The target is the KH-like domain of the GTPase Der from Karelsulcia muelleri: LRIKTSLLNKIILPILNKNPHPSINGKLITIKYCSQIQTYNPQFIFFTNYPNNIKESYKRFIENNIREKFNFTGIPIKILFRLK

The starting design is a 93-residue minibinder: SELELIELIKDFISDLIDSVKDQENLAENAKDKAKDALKEVENSPDGSKELIDIVKKYFDKFLSSIGDPEATEDAIYDFLDDALDLEIKILNQ

The two are predicted to dock like this:
């Protein structure tokens, strides 16, 4: 099952904008957009200005929201970050 | 390389996604950026027919979606998906 990218961004990005990642070392960290990669287990790529500075707790926050909004409860999913 | 060309296309798409937030003239801007992207891909020795076809597809979709920002926004994200799918295909070869 693949979520349409426009739907994914329309649902998830507002949540992230209302609950932004904390600044780290004076750096404002933003998530620009995301997409689902077609793989055996669902994988989601989030494009951000600082992919190496995303806290594990924020990654879990994203994961939990994806599971809740798109009914992936009990399914292993993977969250990846790439520079954009 | 074709991967570098795809990265350039993803940069054009990223600029379009930023434009979604501003809304005005979205389809015309998307059409113009897709035309620029098509020029880059067609003039490059690295541009595959598959990549050229993807860019042509979305130029046509942006042109036909003028006056319909919701359709234009959907097409922008579909463009991103097609570009990413091609990138993954190349990386897995």
């Amino acid at each position: 099952l693949r979520i349409k990218t426009s739907l994914l961004n329309k649902i998830i990005l507002p949540i992230l904008n209302k609950n932004p990642h904390p600044s780290i070392n004076g750096k404002l960290i933003t998530i620009k957009y995301c997409s689902q990669i077609q793989t055996y287990n669902p994988q989601f790529i989030f494009f951000t200005n600082y992919p190496n500075n995303i806290k594990e707790s924020y990654k879990r926050f994203i994961e939990n929201n994806i599971r809740e909004k798109f009914n992936f409860t009990g399914i292993p999913i993977k969250i990846l970050f790439r520079l954009k | 390389s074709e991967l570098e060309l795809i990265e350039l296309i993803k940069d054009f798409i990223s600029d379009l996604i930023d434009s979604v937030k501003d809304q005005e003239n979205l389809a015309e801007n998307a059409k113009d950026k897709a035309k620029d992207a098509l020029k880059e891909v067609e003039n490059s020795p690295d541009g595959s027919k598959e990549l050229i076809d993807i860019v042509k597809k979305y130029f046509d979709k942006f042109l036909s979606s003028i006056g319909d920002p919701e359709a234009t926004e959907d097409a922008i994200y579909d463009f991103l998906d097609d570009a990413l799918d091609l990138e993954i295909k190349i990386l897995n070869q």

The site spans a target helix carrying T5, S6, N9 and K10 and strands displaying Y33, S35 and F47, with I37 in a loop. It is rich in positive charge, including R2, K4, K32, R82 and K84. The binder meets it with helices 1 and 4.

Every structure and outcome here comes from computation, with nothing measured in an assay. Each variant is built on and compared with the template, the best design so far.

## Variant 1: positions 81, 84 and 88

The edits D81->H, L84->N and I88->M all fall on binder helix 4. D81 forms a salt bridge with target R2 and hydrogen bonds with T5 and S35, while L84 rests on target F47 and I88 on target I37.

Predicted affinity decreases sharply. The variant cannot be placed reliably on the target. Losing an acidic anchor and a hydrophobic contact together is a plausible cause.

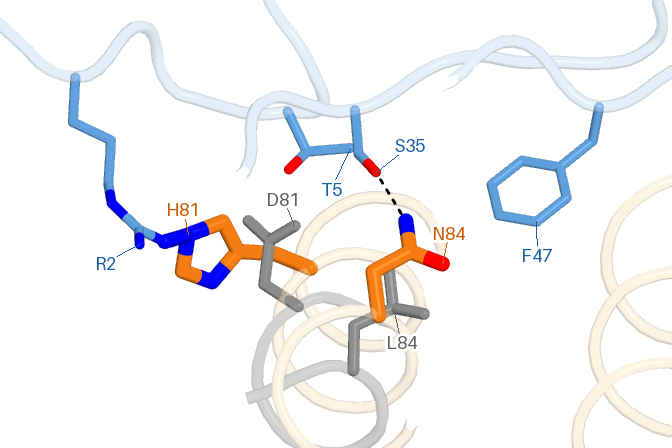
D81->H and L84->N near target R2, T5, S35 and F47, with old side chains gray, new ones orange and target residues blue. The close-ups each come from a single predicted structure, whose polar contacts are dashed; the discussion ignores those that don't recur across predictions.

## Variant 2: positions 74, 77 and 80

Earlier on the same helix come D74->M, Y77->E and L80->F. D74 pairs with target K4 and K10 and hydrogen bonds to S6. Y77 lies across target T5, S6 and N9, and L80 touches target Y33.

This variant underperforms badly in silico, and no dependable binding mode emerges. Glutamate probably cannot replace tyrosine's broad packing surface, though any of the edits could contribute.

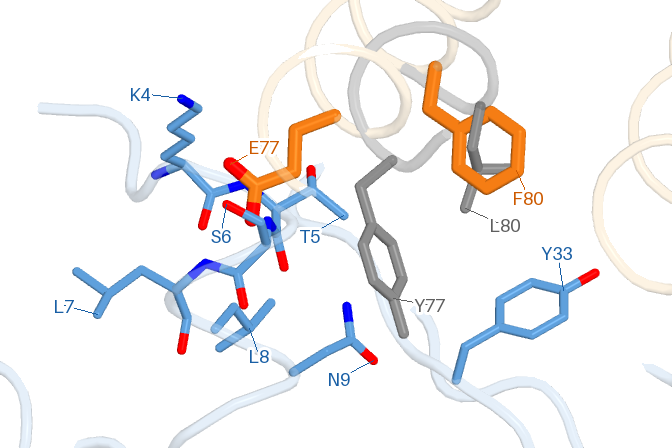
Y77->E and L80->F, laid onto the template's pose, beside target T5, S6, N9 and Y33.

## Variant 3: positions 7 and 10

On binder helix 1, E7->D shortens an acid that pairs with target K84, and K10->L replaces a lysine lying close to target R82.

Computed binding goes up substantially, and both edits enter the template. D7 keeps the salt bridge, while L10 only grazes target Y33, R82 and K84. With so little new packing, relief of repulsion between positive charges is the likeliest explanation, although the shorter acid may also help.

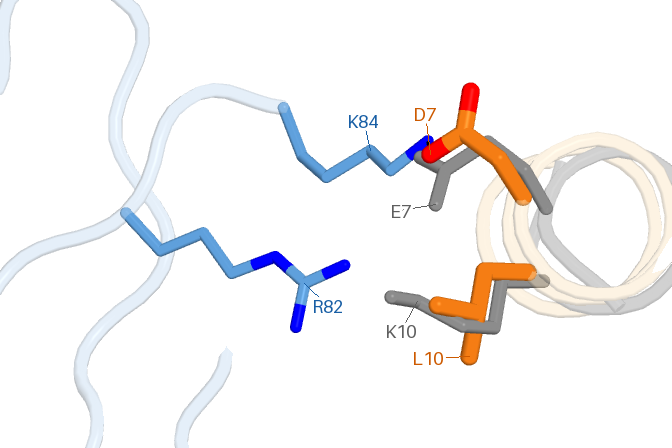
K10->L and E7->D beside target R82 and K84.

## Variant 4: positions 11, 14 and 77

D11->Y, S14->M and Y77->H involve both contact helices. D11 pairs with target K84, S14 hydrogen bonds to target K32 and touches Y33, and Y77 covers target T5, S6 and N9.

The combination is computed to be strongly unfavorable, and its position on the target is uncertain. Larger side chains may crowd helix 1 just as it loses a salt bridge, and histidine offers less surface than tyrosine.

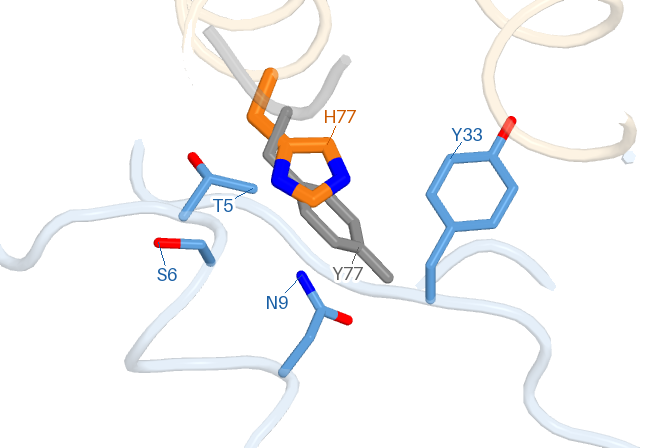
Y77->H with target T5, S6, N9 and Y33.

## Variant 5: positions 14 and 17

S14->V and I17->Y alter neighboring turns of helix 1. Both original residues sit against target Y33, and S14 also hydrogen bonds to target K32.

Computed binding goes down steeply. There is no trustworthy complex to inspect, but valine lacks serine's hydroxyl, and the space beside target Y33 may not accommodate the added bulk.

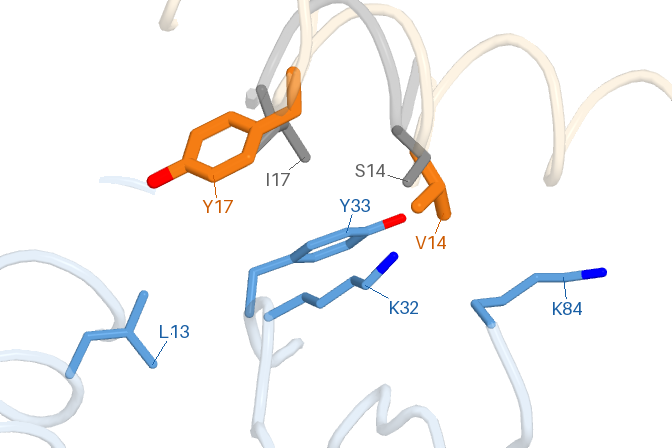
S14->V and I17->Y near target L13, K32, Y33 and K84.

## Variant 6: positions 20, 23 and 34

V20->I lies in binder helix 1, and Q23->P and A34->G in helix 2. None of the original residues makes lasting contact with the target.

The variant outperforms the template in silico, so all three edits are carried forward. The new residues also stay off the interface, but binder D7 gains a backbone hydrogen bond with target K84. Proline restricts the backbone and glycine loosens it, so the helices may settle differently. The contacts do not reveal which edit matters.

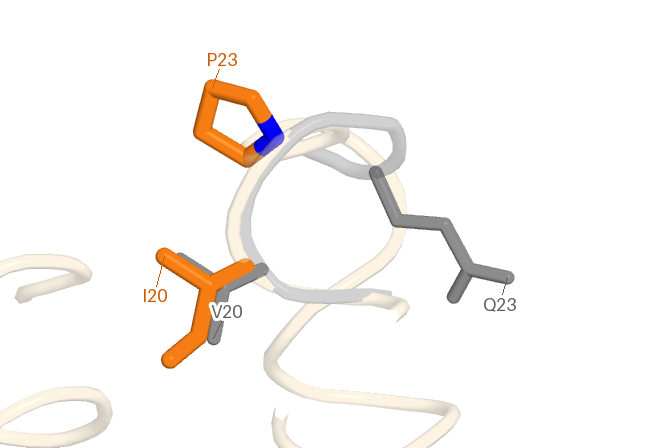
V20->I and Q23->P, with no target residue close enough to draw.

## Variant 7: positions 11 and 80

D11->Q neutralizes an acid paired with target K84, and L80->I reshapes a side chain resting on target Y33.

A large decrease in predicted affinity follows. I80 still reaches Y33, but Q11 has no stable partner and D7 also lets go of target K84. Binder S14 moves its hydrogen bond from target Y33, its partner in the current template, to K32, which binder I17 now touches too. The loss of the acidic grip on K84 seems the most likely cause.

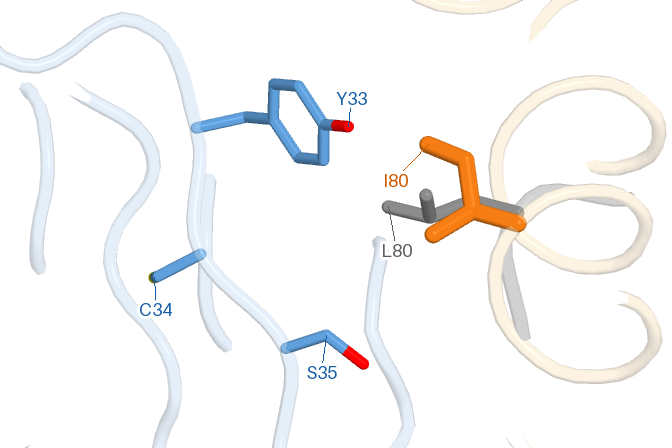
L80->I beside target Y33, C34 and S35.

## Variant 8: positions 12, 88 and 89

Here the binder receives F12->K, I88->V and K89->E. Of the original residues, only I88 consistently touches the target, at I37.

Computed binding goes down. The shorter V88 just brushes I37, while K12 and E89 find no regular partner. Binder D7 loses its links to target K84, and S14 its hydrogen bond to target Y33. Replacing phenylalanine with a charge could disturb the packing of helix 1 within the binder.

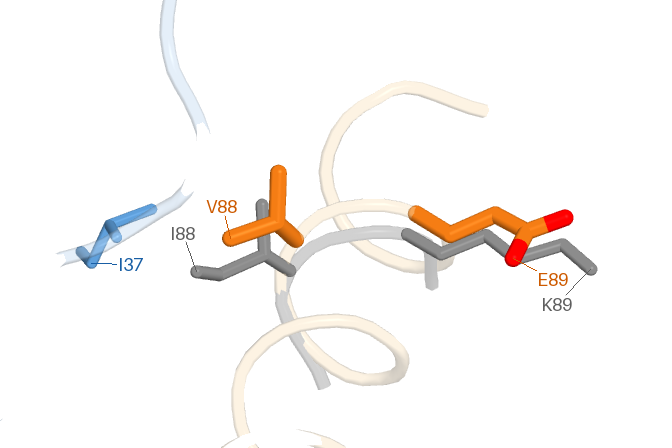
I88->V and K89->E with target I37.

## Variant 9: positions 18 and 85

D18->N and D85->L each remove a negative charge. In the template, D18 on helix 1 forms a salt bridge with target K32, and D85 on helix 4 forms one with target R2.

In silico, the variant underperforms by a wide margin. Neither replacement holds on to the target, and other contacts slip, including binder I88 against target I37. This basic surface probably needs at least one of these acids.

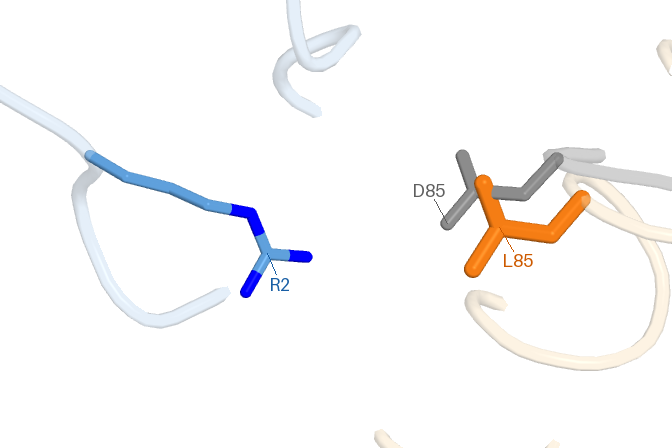
D85->L beside target R2.

## Variant 10: positions 18, 74 and 81

The edits are D18->A, D74->I and D81->S. D18 pairs with target K32, D74 touches target K4 and hydrogen bonds to S6, and D81 engages target R2, T5 and S35.

Predicted affinity decreases greatly, and the binder shifts on the target. A18 now skims target I37 and Q38, I74 has no lasting contact, and S81 hydrogen bonds with target K84 and, through the backbone, Y33. The shift suggests that these aspartates together help set the binder's orientation.

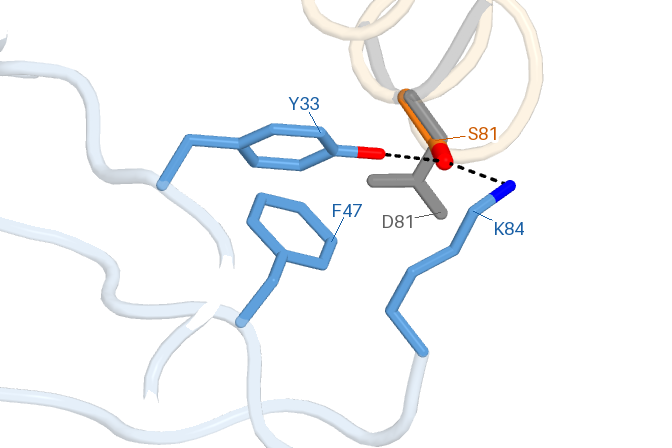
D81->S near target Y33, F47 and K84, with the old binder laid onto the new pose.

## Variant 11: positions 7 and 10

D7->A removes an acid linked to target K84 by a salt bridge and a backbone hydrogen bond. L10->K restores the starting lysine where leucine lightly contacts target Y33, R82 and K84.

These edits are computed to be highly unfavorable. A7 loses hold of the target, binder K10 only grazes target Y33, and D11 also loses its salt bridge to target K84. As in variant 3, a less positive helix 1 appears to suit this basic patch, though the two positions again change together.

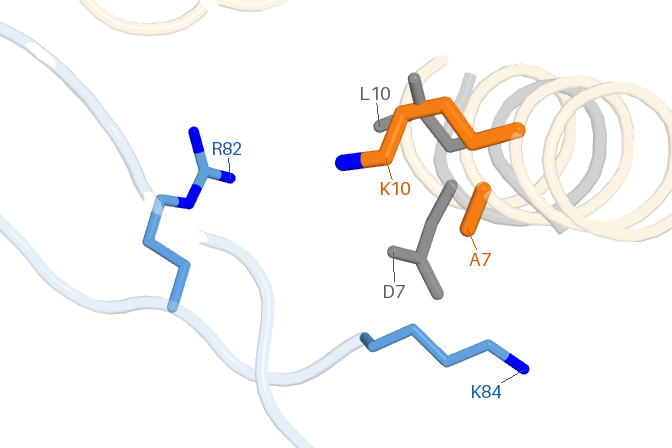
L10->K and D7->A beside target R82 and K84.

## Variant 12: positions 5, 35 and 58

L5->Y, K35->E and Y58->K fall in binder helices 1, 2 and 3, at positions without persistent target contacts.

The variant underperforms in silico. The new residues remain off the interface, and binder S14 switches its hydrogen bond from target Y33 to K32. The contacts offer little explanation; altered packing within the binder is one possibility.

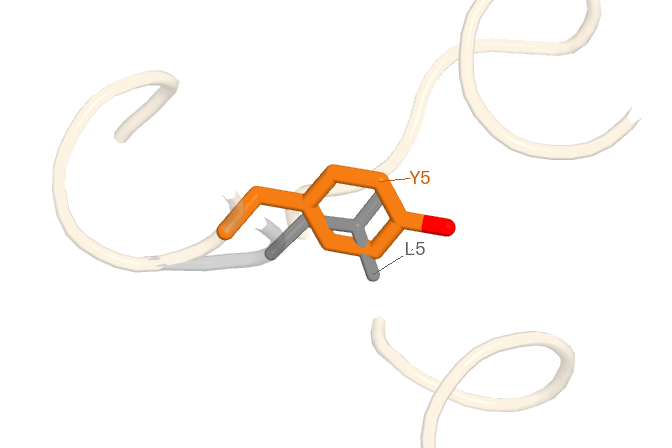
L5->Y, with no target residue near enough to show.

## Variant 13: positions 17 and 80

I17->L and L80->F swap hydrophobic side chains that meet target Y33 from helices 1 and 4.

Computed binding goes down markedly. L17 stays on Y33, but F80 lies against target S35 and F47 instead. Binder D74 and D81 lose their packing against target K4 and R2, respectively. The larger ring may nudge helix 4 out of place, although an effect of L17 cannot be excluded.

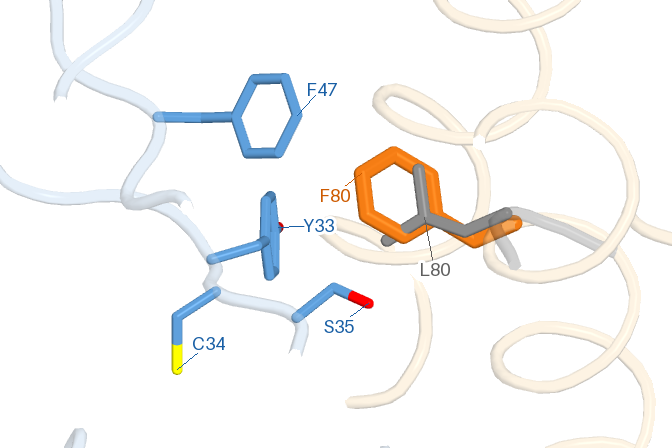
L80->F among target Y33, C34, S35 and F47.

## Variant 14: positions 18 and 84

D18->N changes the acid paired with target K32, and L84->K changes the leucine resting on target F47.

The result is a steep decrease in predicted affinity. N18 has no stable partner. The new lysine lies against target S35 and F47 but brings its charge near target R82, while binder D74 leaves target K4 and S6 for target K10. A lost salt bridge and added repulsion probably compound each other.

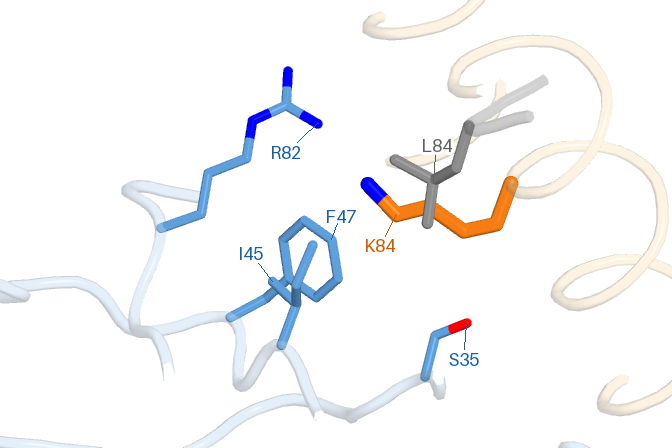
L84->K near target S35, I45, F47 and R82.

## Variant 15: positions 80 and 84

L80->G and L84->N replace the helix 4 leucines that touch target Y33 and F47, respectively.

This pair is computed to be unfavorable. G80 loses contact, and N84 trades hydrophobic packing for a hydrogen bond to target R82. Binder Y77 now touches target Y33, while S14 leaves it for target K32. The new contacts apparently fall short of replacing the leucines, and glycine may also weaken the helix.

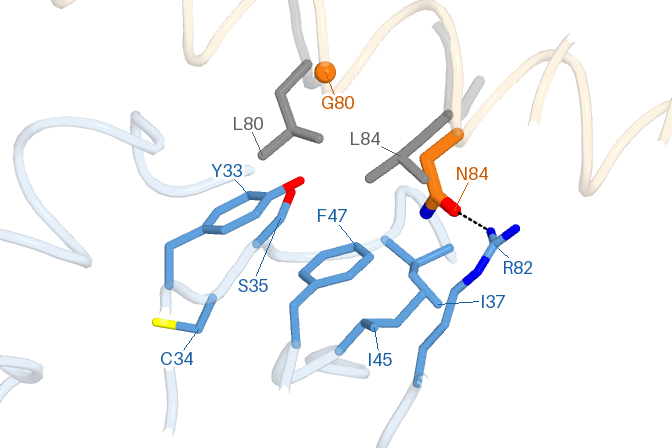
L84->N and L80->G facing target residues including Y33, S35, F47 and R82.

## Variant 16: positions 70 and 88

E70->G and I88->V sit toward opposite ends of helix 4. E70 forms a salt bridge with target K10, and I88 leans on target I37.

Predicted affinity is essentially unchanged, and the template stays as it is. G70 gives up the salt bridge and V88 scarcely reaches I37. Binder L80 gains contact with target S35, while D74 loses its contact with target K4. Both edits seem tolerated, unless their effects cancel, which hints that variant 8 suffers more from F12->K or K89->E than from I88->V.

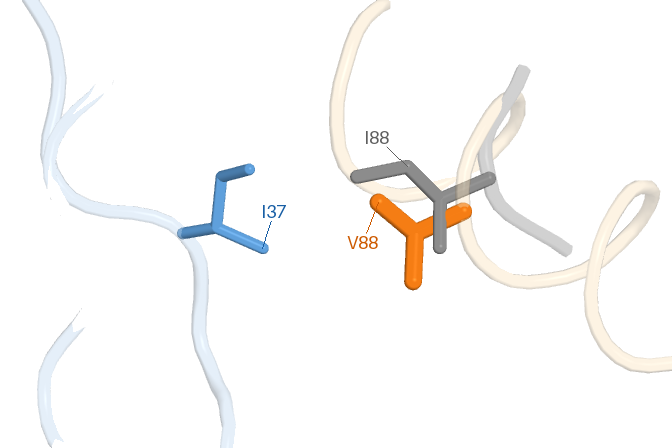
I88->V beside target I37.

## The final design

The best design is variant 6, which carries E7->D, K10->L, V20->I, Q23->P and A34->G. It far outperforms the starting design in silico, and its interface is predicted with confidence.

Its sequence is: SELELIDLILDFISDLIDSIKDPENLAENAKDKGKDALKEVENSPDGSKELIDIVKKYFDKFLSSIGDPEATEDAIYDFLDDALDLEIKILNQ

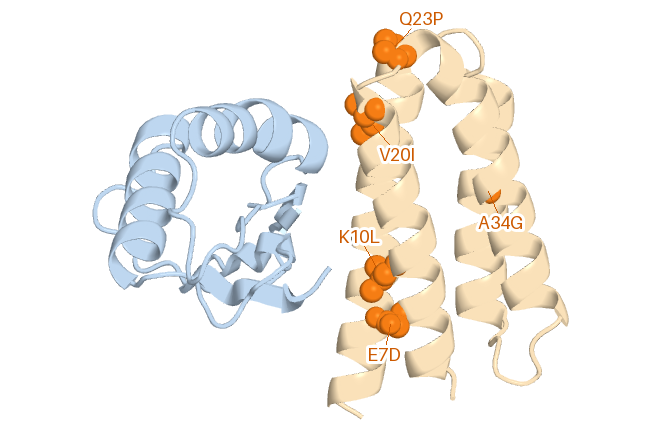
The final complex, with the target pale blue, the binder pale orange and side chains that differ from the start as orange spheres.

## What this target wants

The predictions favor an acidic binder face with well-fitted hydrophobic contacts. On helix 1, D7 and D11 pair with target K84, and D18 with target K32. On helix 4, D81 and D85 pair with target R2, and D81 and D74 hydrogen bond to nearby target hydroxyls. Binder E87 pairs with target R82 but is untested, while the salt bridge from E70 looks dispensable.

For packing, the favored binder keeps a small polar S14 and aliphatic I17 and L80 around target Y33, leucine at 84 against target F47, and tyrosine at 77 across the target helix. Position 88 appears to accept either isoleucine or valine.

The predictions argue against positive charge at binder positions 10 and 84, near target R82. They also disfavor stripping the acids that anchor the two helices, adding bulk around target Y33, or removing the leucines at 80 and 84. Edits away from the interface can move computed binding in either direction. Because every variant combines edits, these preferences for individual positions remain inferences.